User: The target is the TonB family C-terminal domain from Pannonibacter: MQTALPLCALAVPPMAKASDTQTLTGQEISGLREAVQRCWMPPQLQAGTSAEVKVRFRLTPSGELDGTPQVVEAADGVDGQLLAQSTIRAVQRCAPYSLPQAKYEAWREIVINFVHQ

The starting binder is a nanobody: EVQLVESGGGLVQPGGSLRLSCAASGFTFSSYYMSWVRQAPGKGLEWIGRINTSGSTKYNPSLKSLVTISRDNSKNTLYLQMNSLRAEDTATYYCARYANLFIGYDDDDDYGMDYWGQGTTVTVSS

Backbone model:
């Protein structure tokens, strides 16, 4: 029993692109960091303190925000709250982001840390 | 001027242990996150881990069973304890300071270092 290949099977998805593009390079990650940092207005914290905030956000294929960024980890107290508010604003202010289309599955959801010391 | 001077490198046999030190000067050491990074011959930089101002640490997951980072703020000194050393741990080991403000991408992919020492060489060979 022999079957001719259907024409739809010849519209092969670019499978090599998916296998070659599963992670961002160091340069692409640095570009993302620079983009977010450009819009980050760090708050004034209490003298001698440091704080860290982890933010999760999603992007559409066009690099626009998909929903609201979420703080997933933050330092306690007023300093942590101030830092968290500034980081949410930074992520929102610099959208849209320019990232490689072929690697969208790697950047559709991003988690970054902000450290103020 | 900011200075970071690593010491404690040398020749060690496989299975051995070594503690590296990094003497810091020219800045308020206790106020900065610090890092260790290594570079094996012919390879790129490999992040080992960082330590925050209160002594809490994060490590490269592939190295965390091998290394311990600590600091003594009263001596302006950063330490790297390495155990069960193997030939592939042969590298130049660098101490580095983080910038006042930095952004990390993932817990195990960390950038933002603004000053580096000259490094100390560890050779693991029988």
């Amino acid at each position: 029993m022999q079957t001719a290949l259907p024409l739809c099977a010849l519209a092969v998805p670019p499978m090599a692109k998916a296998s070659d593009t599963q992670t961002l390079t160091g340069q692409e990650i640095s570009g993302l960091r620079e983009a977010v940092q450009r819009c980050w207005m760090p708050p004034q914290l209490q003298a001698g303190t440091s704080a860290e905030v982890k933010v999760r956000f999603r992007l559409t294929p066009s690099g626009e925000l998909d929903g609201t960024p979420q703080v997933v980890e933050a330092a306690d107290g007023v300093d942590g709250q101030l830092l968290a508010q500034s980081t949410i604003r930074a992520v929102q202010r610099c959208a849209p982001y320019s990232l490689p289309q072929a690697k969208y599955e790697a950047w559709r959801e991003i988690v970054i840390n902000f450290v103020h010391q | 001027e900011v200075q970071l001077v690593e010491s404690g490198g040398g020749l060690v046999q496989p299975g051995g242990s070594l503690r590296l030190s990094c003497a810091a000067s020219g800045f308020t050491f206790s106020s900065y996150y610090m890092s260790w990074v290594r570079q094996a011959p012919g390879k790129g930089l490999e992040w080992i881990g960082r330590i925050n101002t209160s002594g809490s640490t994060k490590y490269n997951p592939s190295l965390k069973s091998l290394v311990t980072i600590s600091r003594d703020n009263s001596k302006n000194t950063l330490y790297l304890q390495m155990n069960s050393l193997r030939a592939e741990d042969t590298a130049t080991y660098y101490c580095a300071r983080y910038a006042n403000l930095f952004i990390g991408y993932d817990d195990d992919d960390d950038y933002g270092m603004d000053y580096w020492g000259q490094g100390t060489t560890v050779t693991v060979s029988s």

Where do they meet?

Model: The binder's CDR3 pairs backbone to backbone with the target strand around Asn113 and Val115, and reaches helical residues from Ile29 to Gln37. CDR1 sits by the target's terminal Gln117. Numbering is sequential along each chain, not an antibody scheme. All structures and outcomes here are computed, not measured.

User: What does S31D+L101W do?

Model: It makes no clear difference in silico, so the start remains the running best. Binder position 31 still only grazes target Gln117, and Trp101 meets the same target residues as leucine: Trp40, Pro42 and His116.

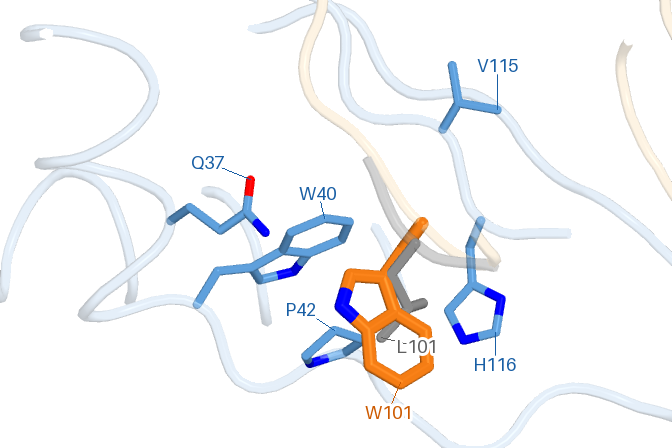
L101W near target Trp40, Pro42 and His116, with the old side chain gray, the new one orange and target residues blue. Dashes in these pictures mark polar contacts in a single prediction; some don't hold up in repeat predictions, and the text doesn't count them.

User: And Y33H+D109G?

Model: This variant underperforms in silico. Binder Tyr33 lies against target Val115 and Gln117, while Asp109 only skims target Arg33. Shrinking the ring may cost packing, but the variant has no reliable structure and neither substitution is isolated.

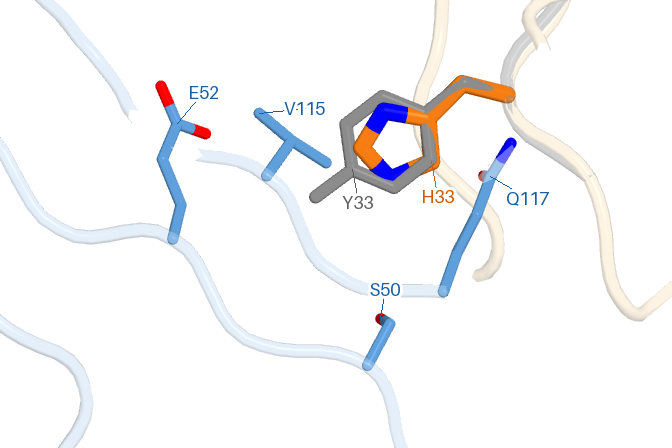
Y33H, overlaid on the earlier pose, near target Glu52, Val115 and Gln117.

User: What about Y33W+G104Y?

Model: It is predicted to bind much more tightly and becomes the running best. Trp33 keeps contact with target Val115 and reaches Glu52. Tyr104 preserves glycine's backbone pairing with target Asn113 and lays a ring over Asn113 and Val115. The binder shifts, gaining contacts with target Gly48, Ser50 and Gln117. Its Arg50 loses a salt bridge to target Glu52, while its Lys58 moves away from the target's like-charged Lys54. The larger rings plausibly bury more surface, though neither can be credited alone.

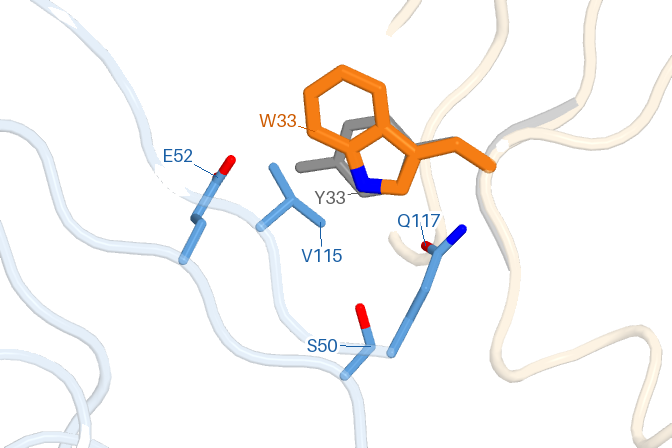
Y33W, with the old binder overlaid on the new pose, near target Glu52, Val115 and Gln117.

User: From there, how does I103T fare?

Model: The calculation strongly disfavors it. Binder Ile103 nestles between helix and strand, among target residues including Val36, Trp40, Ile112 and Phe114. Smaller, polar threonine probably suits this greasy patch poorly, although the variant's placement is uncertain.

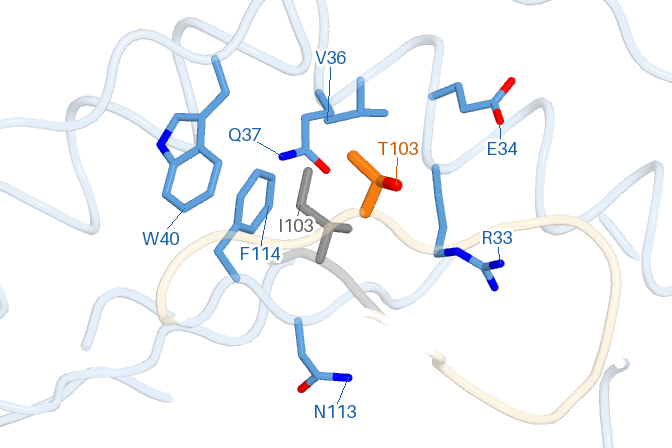
I103T, overlaid on the earlier pose, near target Val36, Trp40 and Phe114.

User: What happens with D114W?

Model: Predicted binding is about the same, and the substitution is not kept. Binder Asp114 has no consistent partner, and tryptophan only brushes target Leu7 and Ala9, apparently too lightly to matter.

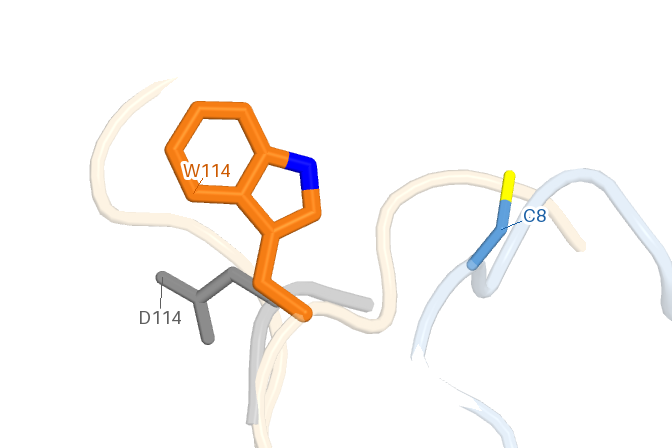
D114W near target Cys8.

User: And N100D?

Model: It is level with the running best in silico, so Asn100 stays. Backbone pairing with target Gln117 survives, but the side chain's hydrogen bond goes, as aspartate lacks the amide donor. In the shifted pose, binder Leu101 gains a backbone hydrogen bond to target Gln37, which may compensate.

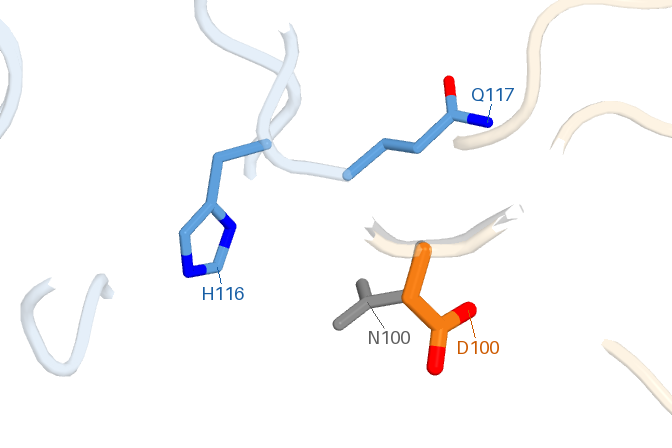
N100D beside target His116 and Gln117.

User: What does Y105P do?

Model: It is predicted to bind far more weakly. Binder Tyr105 covers target Ile29, Leu32 and Ile112. No dependable pose emerges with proline, which likely sacrifices that hydrophobic cover and may distort the loop.

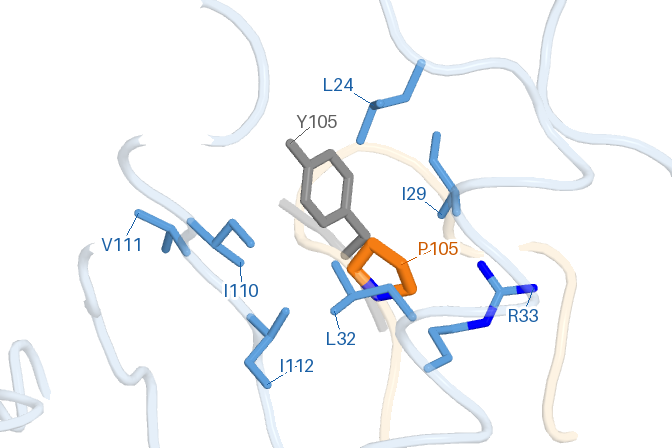
Y105P, overlaid on the earlier pose, near target Ile29, Leu32 and Ile112.

User: How about I103M+Y111L?

Model: The pair is disfavored by the calculation. Met103 lacks isoleucine's contacts with target Gln37 and Trp40, and Leu111 hardly reaches target Arg33, where tyrosine rests. The pose shifts too, and binder Thr53 loses its packing against target Ser50. Either substitution could be responsible.

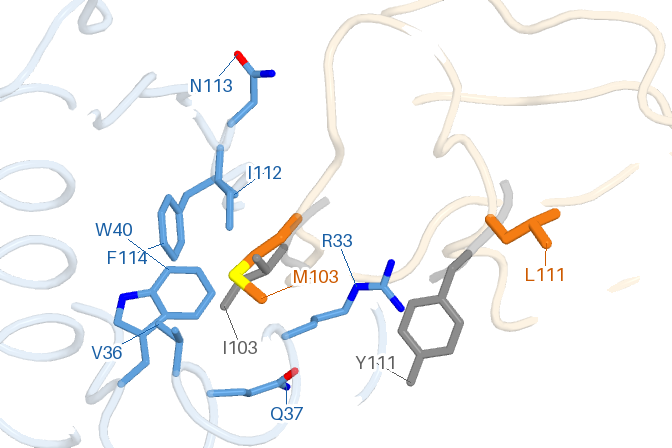
I103M+Y111L near target Arg33, Gln37, Trp40 and Phe114.

User: And Y32L?

Model: It outperforms in silico and joins Y33W+G104Y in the running best. Binder Leu32 touches target Gln117, as tyrosine does, but the pose adjusts. Trp33 now also leans on Gln117, and binder Asp106 gains a backbone hydrogen bond to target Asn113, while binder Ser31 and Tyr98 lose hydrogen bonds. The smaller side chain may let its neighbors settle better.

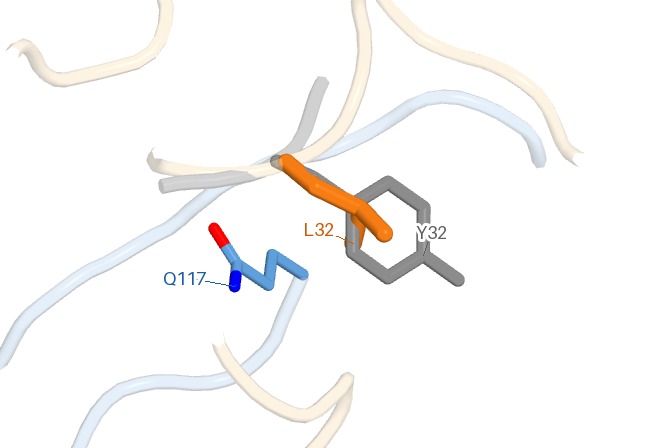
Y32L beside target Gln117.

User: What comes of L101V?

Model: Weaker binding is predicted. Valine still meets target Trp40, Pro42 and His116, but the binder shifts and its Tyr105 leaves target Ile112. Since tryptophan is tolerated here in an earlier pair, valine may be too short, or awkwardly branched near the backbone.

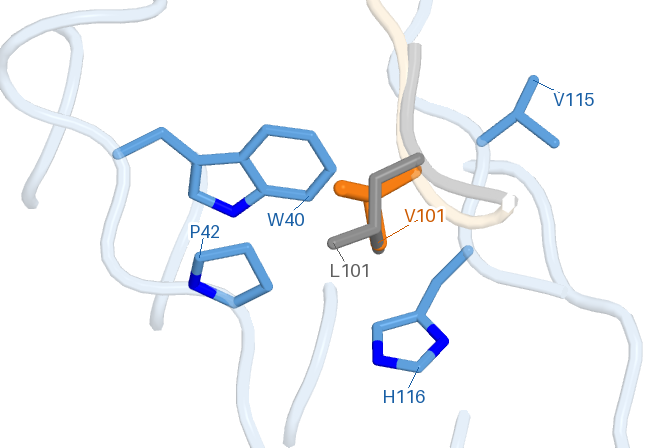
L101V near target Trp40, Pro42 and His116.

User: What about F102Y?

Model: It underperforms by a wide margin in silico. Tyr102 retains phenylalanine's backbone pairing and packing with target Val115. Elsewhere, binder Thr53 loses its packing against target Ser50, while binder Trp33 and Tyr105 gain contacts. These changes do not explain why an added hydroxyl costs so much.

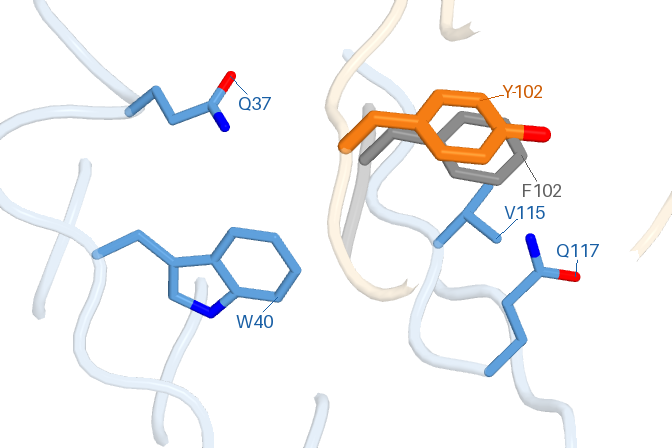
F102Y, with the old binder overlaid on the new pose, near target Gln37, Trp40 and Val115.

User: How does N100H compare?

Model: The calculation has no real preference, and the running best stands. Histidine keeps the backbone pairing with target Gln117 and trades asparagine's side-chain hydrogen bond for packing. As with aspartate, the backbone seems to be what counts.

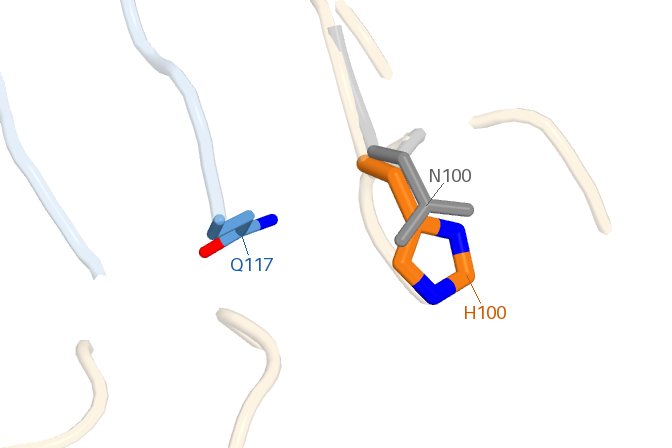
N100H beside target Gln117.

User: And I103P?

Model: Much weaker binding is predicted. Proline touches target Arg33 but gives up Val36 and Trp40. Binder Asp106 gains a salt bridge to target Lys54 yet loses backbone hydrogen bonds with Val111 and Asn113. The rigid ring probably both underfills the patch and disturbs the strand pairing.

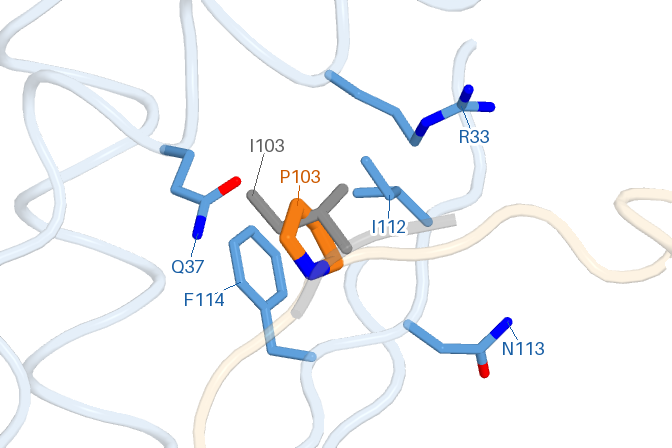
I103P, with the old binder overlaid on the new pose, near target Arg33, Ile112 and Phe114.

User: What does Y104E+D108K do?

Model: It is heavily disfavored by the calculation. Glu104 keeps the backbone pairing but loses tyrosine's packing over target Asn113 and Val115 and its hydrogen bond to Glu52, whose charge may repel glutamate. Binder position 108 loses only a glancing contact with target Ile29. That points toward position 104, though the pose shifts and the substitutions are not separated.

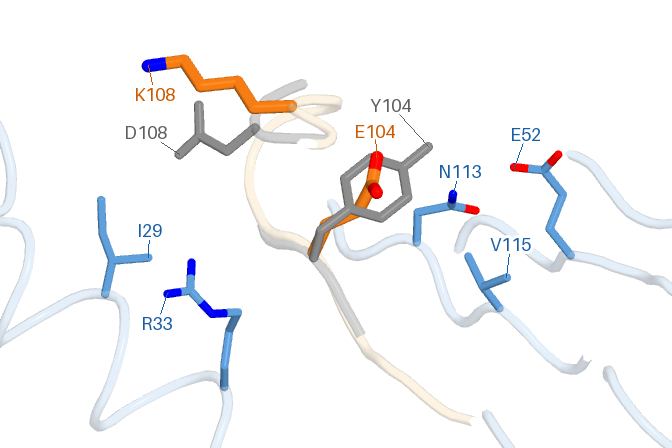
Y104E+D108K near target Ile29, Glu52, Asn113 and Val115.

User: And I103F+Y104I?

Model: This variant is predicted to bind far more weakly. In a shifted pose, Phe103 misses target Val36 and Trp40, while Ile104 keeps only the backbone pairing with target Asn113. Both residues are hydrophobic, which suggests that shape matters too, but their effects cannot be told apart.

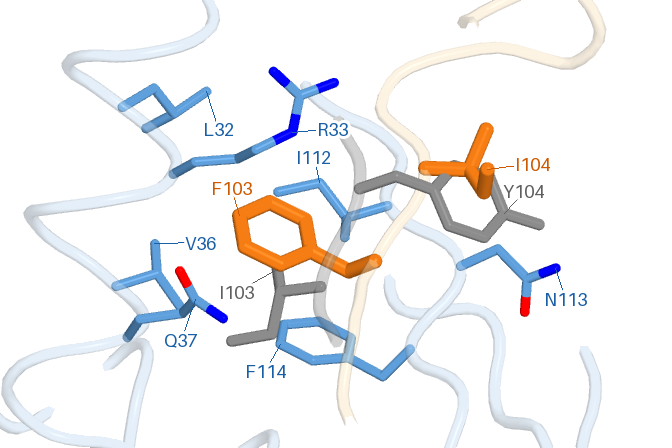
I103F+Y104I, with the old binder overlaid on the new pose, near target Val36, Asn113 and Phe114.

User: Which design is best overall?

Model: The one carrying Y32L+Y33W+G104Y, predicted to bind much more tightly than the start, with a confidently modelled interface: EVQLVESGGGLVQPGGSLRLSCAASGFTFSSLWMSWVRQAPGKGLEWIGRINTSGSTKYNPSLKSLVTISRDNSKNTLYLQMNSLRAEDTATYYCARYANLFIYYDDDDDYGMDYWGQGTTVTVSS

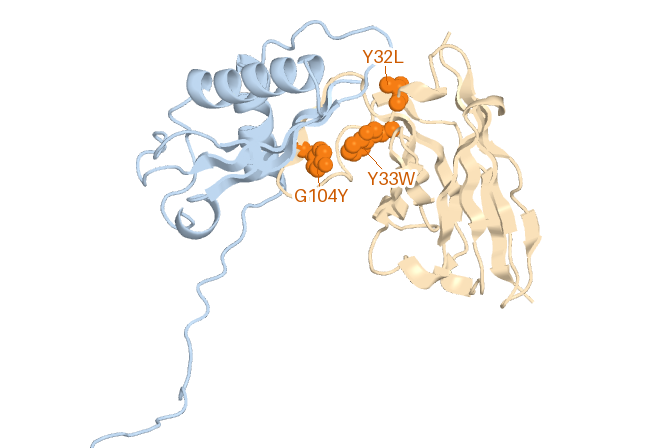
The final complex, with the target pale blue, the binder pale orange and the side chains of Y32L+Y33W+G104Y as orange spheres.

User: What does this target want from a binder?

Model: The predictions favor a CDR3 whose backbone, at positions 100, 102, 104 and 106, pairs with the target from Gln117 back to Val111. Between these, Leu101, Ile103 and Tyr105 cover the target's hydrophobic surface, with isoleucine at 103 ahead of every variant replacing it. They also favor large aromatics together at binder positions 33 and 104, around target Glu52 and Val115, along with leucine at 32 and phenylalanine at 102.

Binder positions 31, 100 and 114 tolerate the substitutions tried. The calculations argue against proline at 103 or 105, threonine at 103, valine at 101, a hydroxyl on Phe102 and, judging from paired substitutions only, giving up the ring at 104.